An isoleucine on a strand of the target, a thioredoxin family protein from Enterococcus, lay against all three binding loops (CDR1, CDR2 and CDR3) of the starting nanobody. Beside it, a helix offered a second isoleucine among polar and charged side chains.

Target sequence: MKETSISVSEHQKKIPVNKKIAEAYKENTKNFIQINPENLKNIVKEKRNKDIFVYFGRLSCPYCRNFVSLLTKDKLSNFDIYYIDTEDTDENLQIKKERTEYEIDSVPSFIKITKNTFIKFNIEDGNFSNFFGI

Starting nanobody: QVQLQESGGGLVQAGGSLRLSCAAAGRDSYFPGMGWFRQAPGKEREFVGTMYWGNGNTYYADSVKGRFIISRDNAKNTVYLQMNSLKPEDTAVYYCAAIFGRDTGPNGSRYWGQGTQVTVSS

Backbone model:
Amino acid sequence: MKETSISVSEHQKKIPVNKKIAEAYKENTKNFIQINPENLKNIVKEKRNKDIFVYFGRLSCPYCRNFVSLLTKDKLSNFDIYYIDTEDTDENLQIKKERTEYEIDSVPSFIKITKNTFIKFNIEDGNFSNFFGI
Amino acid sequence: QVQLQESGGGLVQAGGSLRLSCAAAGRDSYFPGMGWFRQAPGKEREFVGTMYWGNGNTYYADSVKGRFIISRDNAKNTVYLQMNSLKPEDTAVYYCAAIFGRDTGPNGSRYWGQGTQVTVSS
């Protein structure tokens, strides 16, 4: 038995997730449009009176896995949901900058970018339909 | 500003294959995906398929599923449409478009290529 050998390496190791958990996350995020920060900048520039919905999260985060399962359950797949994968934030300056710009201190975070500002979804007591404006 | 150019169209016999290319000149992939559309004479432009860069997901119209394959050359900022088992009803002008969302209607993109003609003879 090797339970004591599961560790964060002194460099960059993250705790592995099993295959079933990874496949559930993939299934729950399959209809999201995964993007990088440069894509988001261009989506904001090309927007034409449409709100932009962005999820920040990562597979290795249990709260993120729960959040996407709830979002998918509400059948809100008619909306474009953009997804920035934060798994490698420590290694990606562009992701760090984007998280700072939108005040993404923790994950999961779900935001709505409007013409003049952005609004964070209240994970503790928010209503998805209300946030999407339906 | 995004500039797109299709190439690779031509005349081909039914049952044959053809590969189309779409190059995004002067810019790399600032948009999250690329789509292929087609327009036969007297018909509206219709969706063929899309590819999204972030996870590589592809989506196809039912009429081409299993016969057409979208792929990407990471080195050349180029997207391909491999068309196999071609039928006369595949005859159309084929367009590539920058894709920013999941709207696959003709009003869902603002950046189109000029189109390339594909003619499938029986």
């Amino acid at each position: 038995m090797k339970e004591t050998s599961i560790s964060v390496s002194e460099h960059q190791k993250k705790i592995p997730v099993n295959k079933k958990i990874a496949e559930a996350y993939k299934e729950n995020t399959k209809n999201f449009i995964q993007i990088n920060p440069e894509n988001l900048k261009n989506i904001v520039k090309e927007k034409r009176n449409k709100d932009i919905f962005v999820y920040f999260g990562r597979l290795s985060c249990p709260y993120c896995r729960n959040f996407v399962s709830l979002l998918t359950k509400d059948k809100l797949s008619n909306f474009d949901i953009y997804y920035i994968d934060t798994e490698d934030t420590d290694e990606n300056l562009q992701i760090k900058k984007e998280r700072t710009e939108y005040e993404i201190d923790s994950v999961p975070s779900f935001i709505k970018i409007t013409k003049n500002t952005f609004i964070k979804f209240n994970i503790e007591d928010g209503n998805f339909s209300n946030f999407f404006g339906i | 500003q995004v500039q797109l150019q299709e190439s690779g169209g031509g005349l081909v016999q039914a049952g044959g294959s053809l590969r189309l290319s779409c190059a995004a000149a002067g810019r790399d992939s600032y948009f999250p995906g690329m789509g292929w559309f087609r327009q036969a004479p007297g018909k509206e432009r219709e969706f063929v398929g899309t590819m999204y860069w972030g996870n590589g997901n592809t989506y196809y119209a039912d009429s081409v599923k299993g016969r057409f394959i979208i792929s990407r050359d990471n080195a050349k900022n180029t997207v391909y449409l491999q068309m196999n088992s071609l039928k006369p009803e595949d005859t159309a002008v084929y367009y590539c478009a920058a894709i920013f969302g999941r709207d696959t209607g003709p009003n869902g993109s603002r950046y189109w290529g000029q189109g390339t003609q594909v003619t499938v003879s029986s």

Nothing was tested at the bench: all structures and effects on binding were computed. Residues are numbered sequentially along each chain, without an antibody numbering scheme. Every mutation was in the binder, and each variant was compared with its parent, the best design up to that point.

## Variant 1: S29P/P32E

In CDR1, the backbone of S29 hydrogen-bonded to target N39, and P32 rested against target I33 and I43. With S29P/P32E, predicted affinity decreased sharply. No reliable complex emerged. Proline may have distorted the loop, or glutamate may have been ill suited to the two isoleucines.

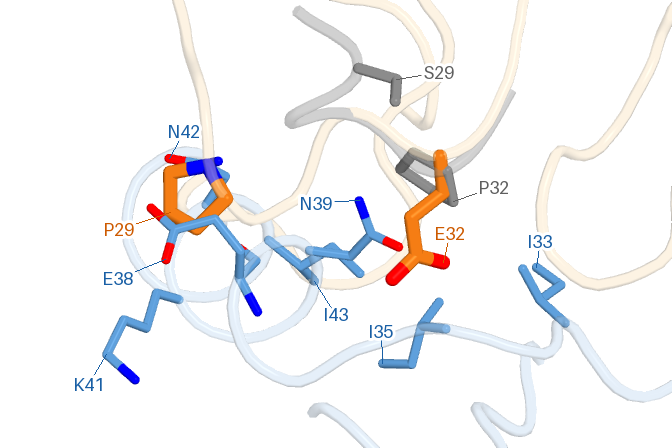
S29P/P32E overlaid on the parent's pose near target I33, N39 and I43, with old side chains gray, new ones orange and target residues blue. Throughout, dashed lines are the polar contacts of just the one model drawn; the text follows the consensus of the predictions, so the two can differ.

## Variant 2: G54A

G54A added a methyl group to a CDR2 glycine that only grazed target Q34. The variant scored far below the parent and could not be placed with confidence. Since the original contact was so slight, the loop may have needed a backbone conformation that glycine adopts most easily.

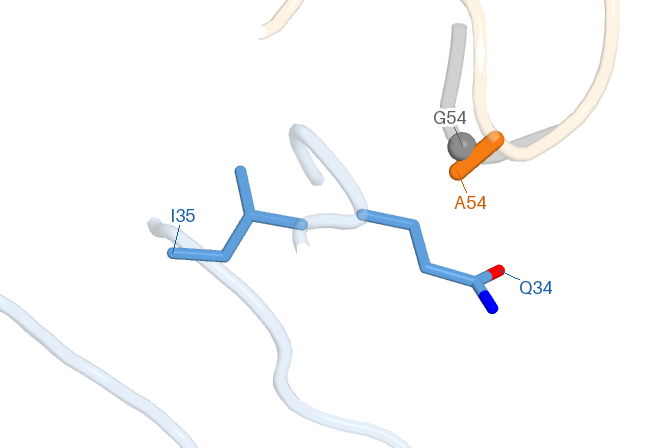
G54A beside target Q34 and I35.

## Variant 3: R102T

R102T shortened a CDR3 residue that lay along target N31 and I33 and hydrogen-bonded through its backbone to target D80. Predicted binding was greatly reduced, and the pose became uncertain. A short, branched threonine probably could not cover the surface that arginine's long chain had reached.

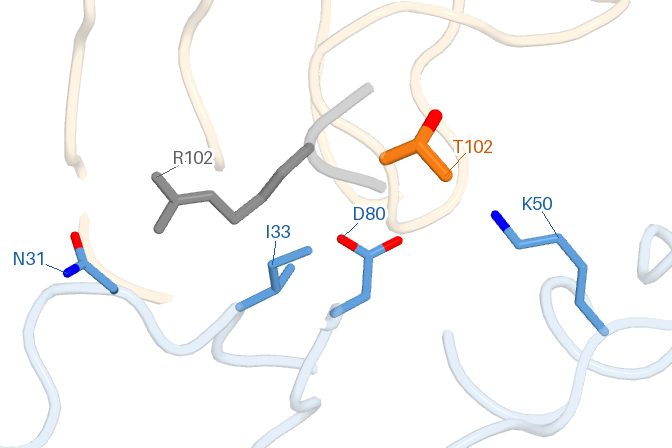
R102T overlaid on the parent's pose near target N31, I33 and D80.

## Variant 4: F31D/Y52S

F31D/Y52S removed two aromatic rings: F31 in CDR1 brushed target N39, and Y52 in CDR2 leaned on target I33. A large decrease in predicted affinity followed, with no dependable binding mode. Uncovering the isoleucine was a plausible cause, although the new charge at position 31 could also have contributed.

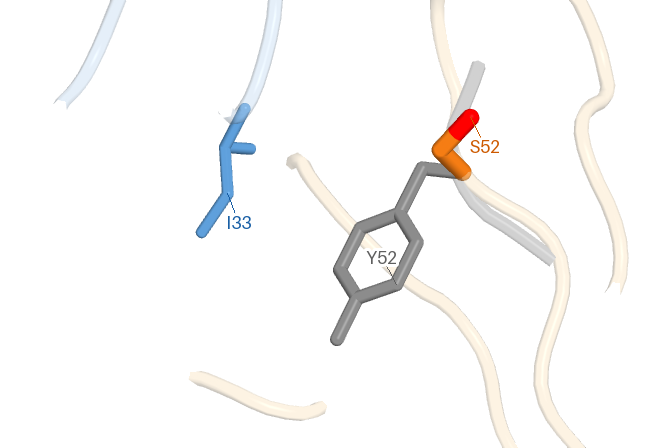
Y52S overlaid on the parent's pose beside target I33.

## Variant 5: Y52F

Y52F removed only the hydroxyl from the ring that met target I33. Predicted affinity increased, and this variant became the parent. F52 kept the contact, while binder N55 gained a hydrogen bond to the backbone of target F32 and settled against target Q34. Binder Y30 lost its packing with target E38, as did binder P32 with target I33. A wholly nonpolar ring may have suited the isoleucine better and let CDR2 shift.

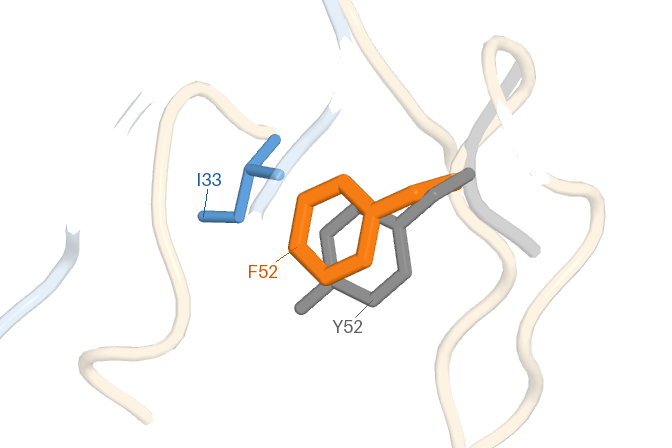
Y52F beside target I33.

## Variant 6: Y30F

Y30F made the same change in CDR1, where Y30 now lay against target N42 and formed a backbone hydrogen bond with it. Predicted binding was essentially unchanged, so the parent was retained. F30 preserved both interactions, suggesting that the hydroxyl added little here.

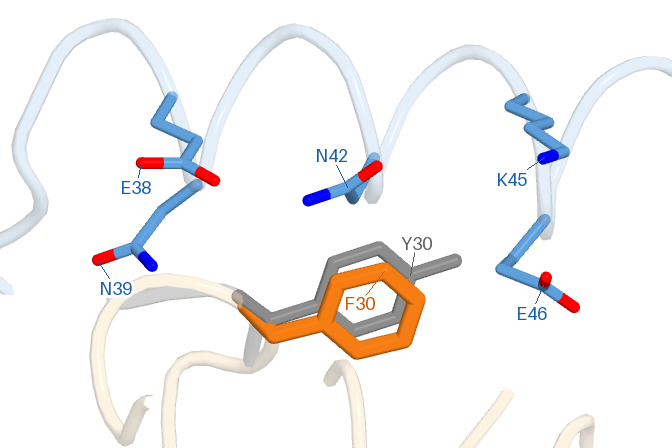
Y30F near target E38, N39 and N42.

## Variant 7: R102Y/Y111N

R102Y/Y111N altered two CDR3 residues. In this parent, R102 hydrogen-bonded to the backbones of target S77 and F79 and held target D80 by a salt bridge and a backbone hydrogen bond. Y111 touched and hydrogen-bonded to target E46. The variant scored far below the parent and had no credible pose. Losing arginine's charge and flexibility, tyrosine's reach, or both could have been responsible.

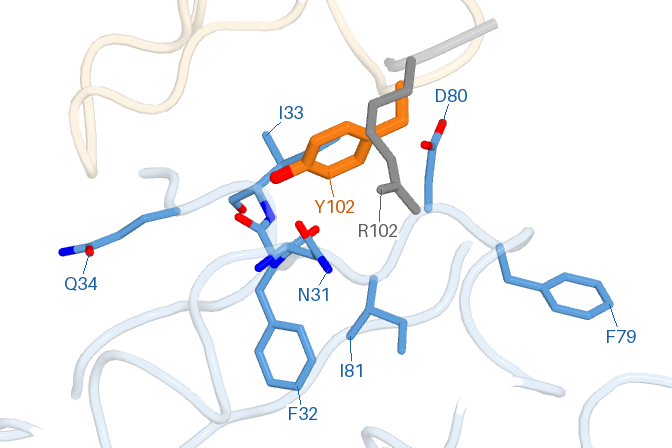
R102Y overlaid on the parent's pose near target N31, I33, F79 and D80.

## Variant 8: F52Q

F52Q replaced the ring against target I33 with a flexible amide. Predicted affinity decreased steeply, and the binder's placement was unresolved. As a single mutation, this pointed to a need for a nonpolar, probably aromatic, surface at position 52.

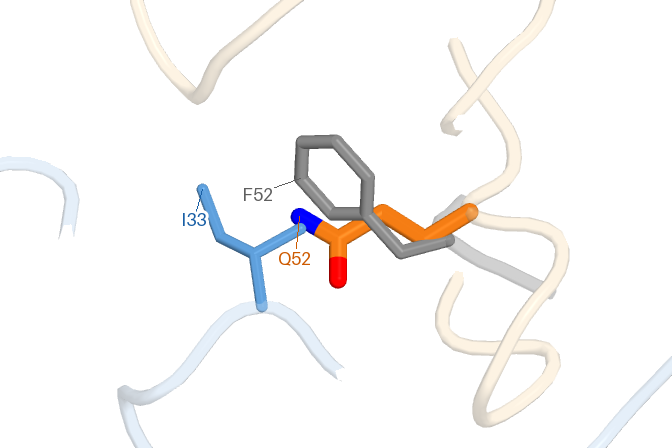
F52Q beside target I33.

## Variant 9: F31I/G54Y

F31I/G54Y changed two residues in marginal contact, F31 with target N39 and G54 with target Q34. Predicted binding was greatly reduced. Y54 nevertheless lay against target K26, T29, Q34 and Y83, hydrogen-bonding to T29 and, through its backbone, to K26. Elsewhere, binder S29 and N55 lost their hydrogen bonds to target N39 and F32, respectively, and binder Y30 lost its packing with target N42. The tyrosine may have made its contacts at the expense of the wider fit, though F31I could have shared the blame.

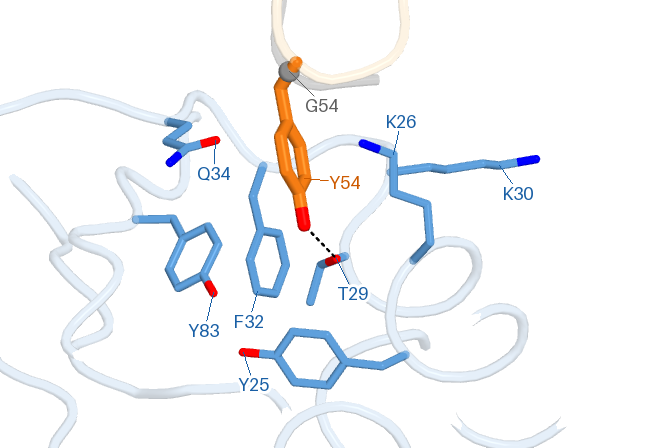
G54Y near target K26, T29, Q34 and Y83, with the parent overlaid on the new pose.

## Variant 10: Y30F/S109G

Y30F/S109G revisited the ring against target N42 and removed a CDR3 serine that hydrogen-bonded to the backbone of target E46. The variant scored above the parent, and both mutations were carried forward. F30 kept the old contacts, and G109 made no lasting ones. Neighboring binder R110 gained packing and a salt bridge with target E46, while binder R102 lost its salt bridge to target D80 and its bonds to target S77 and F79. Because Y30F alone had been neutral, the gain probably came from S109G or the combination, perhaps as glycine freed R110 to turn toward the helix.

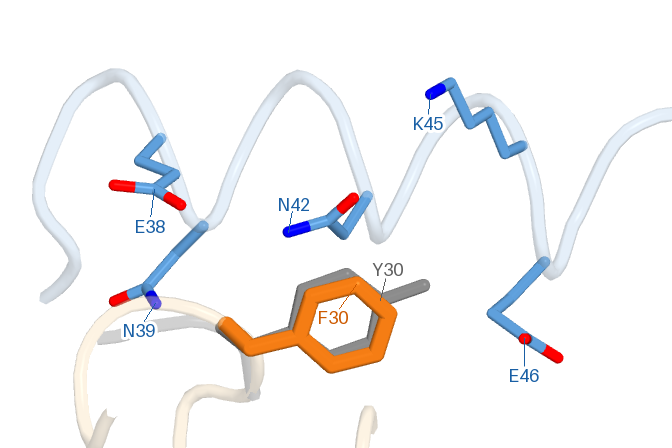
Y30F near target N42, K45 and E46.

## Variant 11: F30Y/F100Y

F30Y/F100Y added hydroxyls to two rings. F30 engaged target N42, while F100 in CDR3 covered target N42, I43 and E46 and made a backbone hydrogen bond to target Y82. Predicted affinity decreased. Y100 retained those contacts, but Y30 only skimmed target N39 and N42, suggesting that the cost lay in a loosened CDR1.

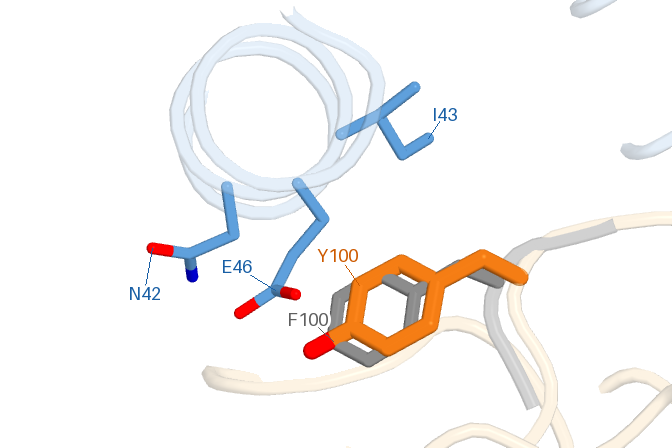
F100Y beside target N42, I43 and E46.

## Variant 12: D28T/F52D

D28T/F52D changed a CDR1 aspartate without persistent target contact, together with the ring on target I33. The pair scored far below the parent and yielded no trustworthy complex. A carboxylate facing isoleucine was the likelier problem, in keeping with F52Q.

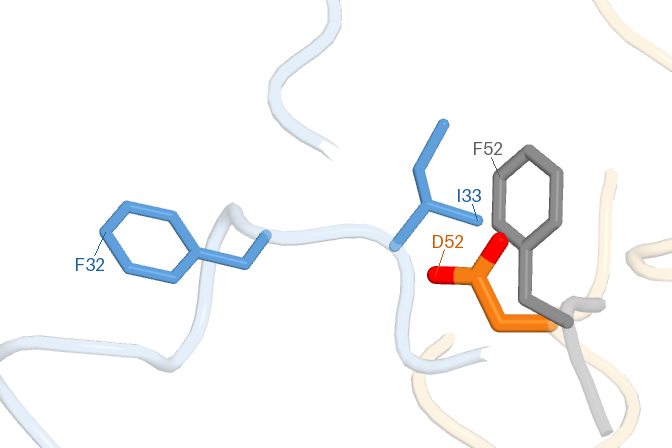
F52D overlaid on the parent's pose near target F32 and I33.

## Variant 13: D28E/G101N

D28E/G101N lengthened the same aspartate and gave a side chain to a CDR3 glycine that lightly touched target I33, K47, D80 and Y82. Predicted binding was reduced. E28 found no stable partner, and N101 kept the faint contacts except that with K47. These small differences did not explain the result.

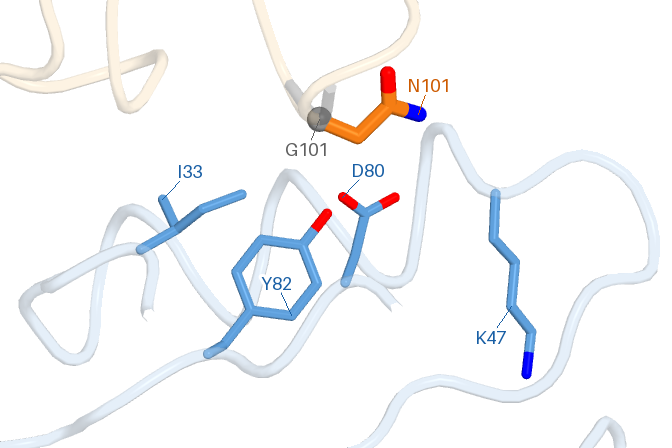
G101N among target I33, K47, D80 and Y82.

## Variant 14: F30D/F52L

F30D/F52L put an acid in place of the ring on target N42 and leucine in place of the ring on target I33. The decrease in predicted affinity was large, and no pose was convincing. Leucine may have been a poor substitute for a flat ring, or D30 may have been repelled by nearby target E38.

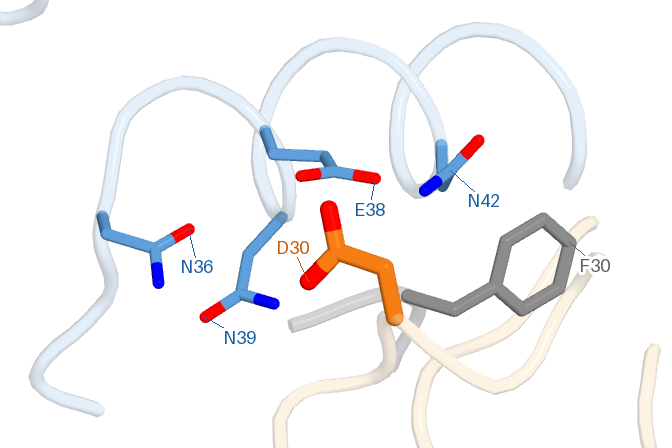
F30D overlaid on the parent's pose near target E38, N39 and N42.

## Variant 15: F30M/F52R

F30M/F52R exchanged the same rings, on target N42 and I33, for long, flexible side chains. This variant scored far below the parent, with its orientation left in doubt. Arginine's charge probably suited the isoleucine poorly, but the effect of methionine was not isolated.

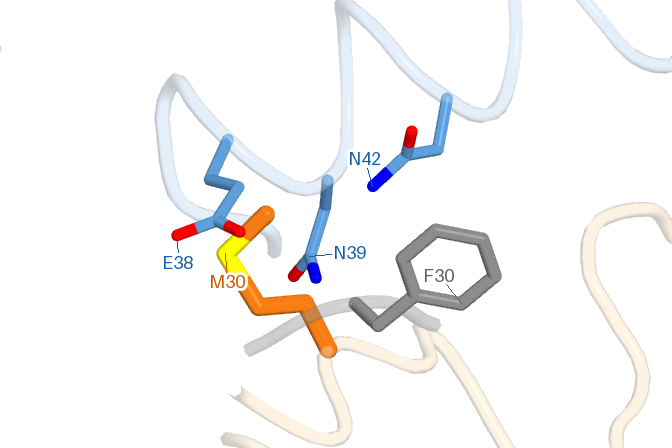
F30M overlaid on the parent's pose near target E38, N39 and N42.

## Variant 16: R27H/P32E

R27H/P32E changed CDR1 at R27, which had no consistent target partner, and P32, which sat against target I43. Predicted binding was severely reduced, and no reliable arrangement was found. Both variants containing P32E had now fared badly, implicating the added charge or the lost rigidity of proline, although it was never tested alone.

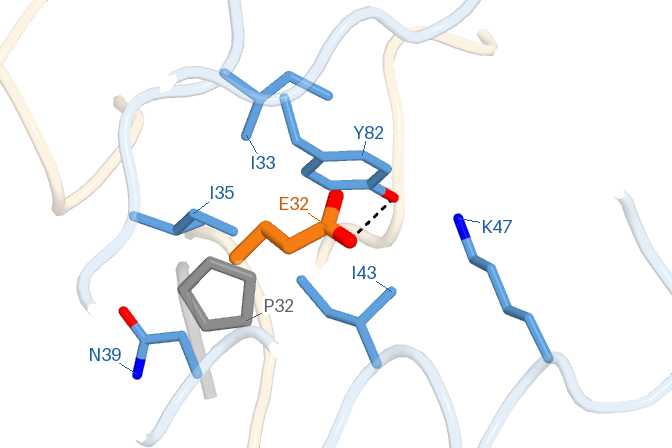
P32E near target I33, I35, I43 and Y82.

## Variant 17: F30Y/F52Y

F30Y/F52Y restored the original tyrosines at the positions facing target N42 and I33. Predicted affinity decreased. Both rings kept their contacts, and binder P32 even gained packing with target I33 and I35. The contacts therefore offered no explanation, but the result agreed with the earlier preference for F52.

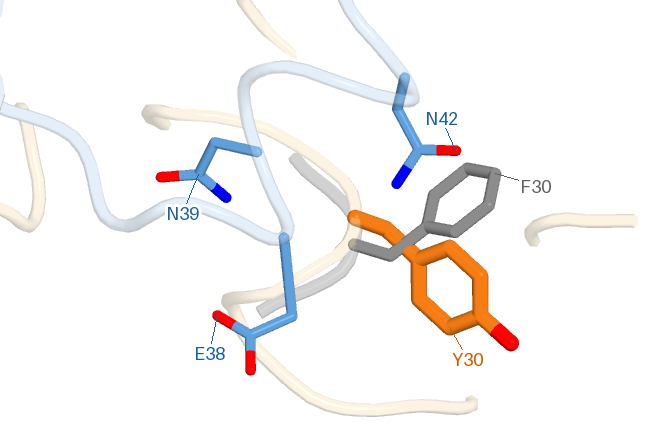
F30Y near target E38, N39 and N42.

## Variant 18: W53F/F100Y

W53F/F100Y shrank a CDR2 tryptophan that had no sustained target contact and added a hydroxyl to the ring covering target N42, I43 and E46. Predicted binding was improved, and both mutations were kept. Y100 retained its packing and its backbone bond to target Y82, and added a hydrogen bond to target N42. In CDR1, D28 formed a salt bridge with target K45, the F30 backbone switched from target N42 to N39, and the F31 backbone bonded to N42 instead. This polar network may have underlain the gain. F100Y had not formed its new bond alongside F30Y, however, and W53F was never tested alone, so neither could take sole credit.

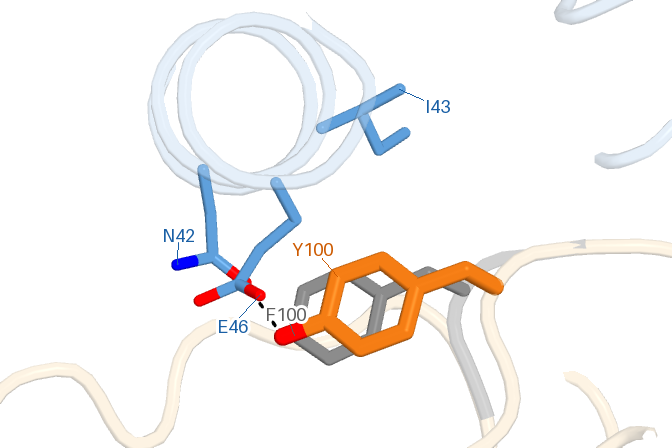
F100Y beside target N42, I43 and E46.

## The final design and what the target favored

The best design was variant 18, which carried Y30F/Y52F/W53F/F100Y/S109G. It scored far above the starting nanobody, and its interface was predicted with confidence.

Final sequence: QVQLQESGGGLVQAGGSLRLSCAAAGRDSFFPGMGWFRQAPGKEREFVGTMFFGNGNTYYADSVKGRFIISRDNAKNTVYLQMNSLKPEDTAVYYCAAIYGRDTGPNGGRYWGQGTQVTVSS

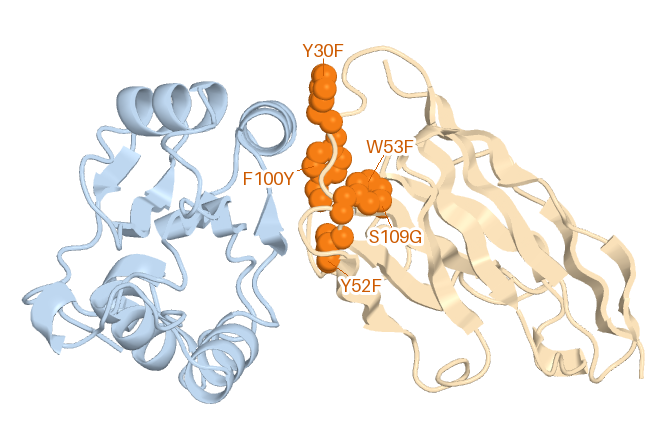
The final complex, with the target pale blue, the binder pale orange and side chains that differ from the start shown as orange spheres.

The predictions favored nonpolar cover for the target's two isoleucines. Target I33 was best served by phenylalanine at binder position 52 and the long chain of binder R102, whose backbone also bonded to target D80. Target I43 was covered by binder P32 and an aromatic ring at position 100.

Around this core, the predictions favored partners for the polar face of the helix. Target N39 and N42 bonded to the CDR1 backbone, with N42 also meeting the ring of binder F30 and the hydroxyl of binder Y100. Target K45 paired with binder D28, and target E46 with binder R110 and Y111, next to a glycine at position 109.

The predictions disfavored polar or charged replacements for the binder's ring at 52, threonine at 102 and loss of glycine at 54. On the evidence of paired mutations only, they also disfavored glutamate at 32 and asparagine at 101. Extra contacts did not by themselves improve predicted binding, and the gains came from modest changes that preserved the aromatic core.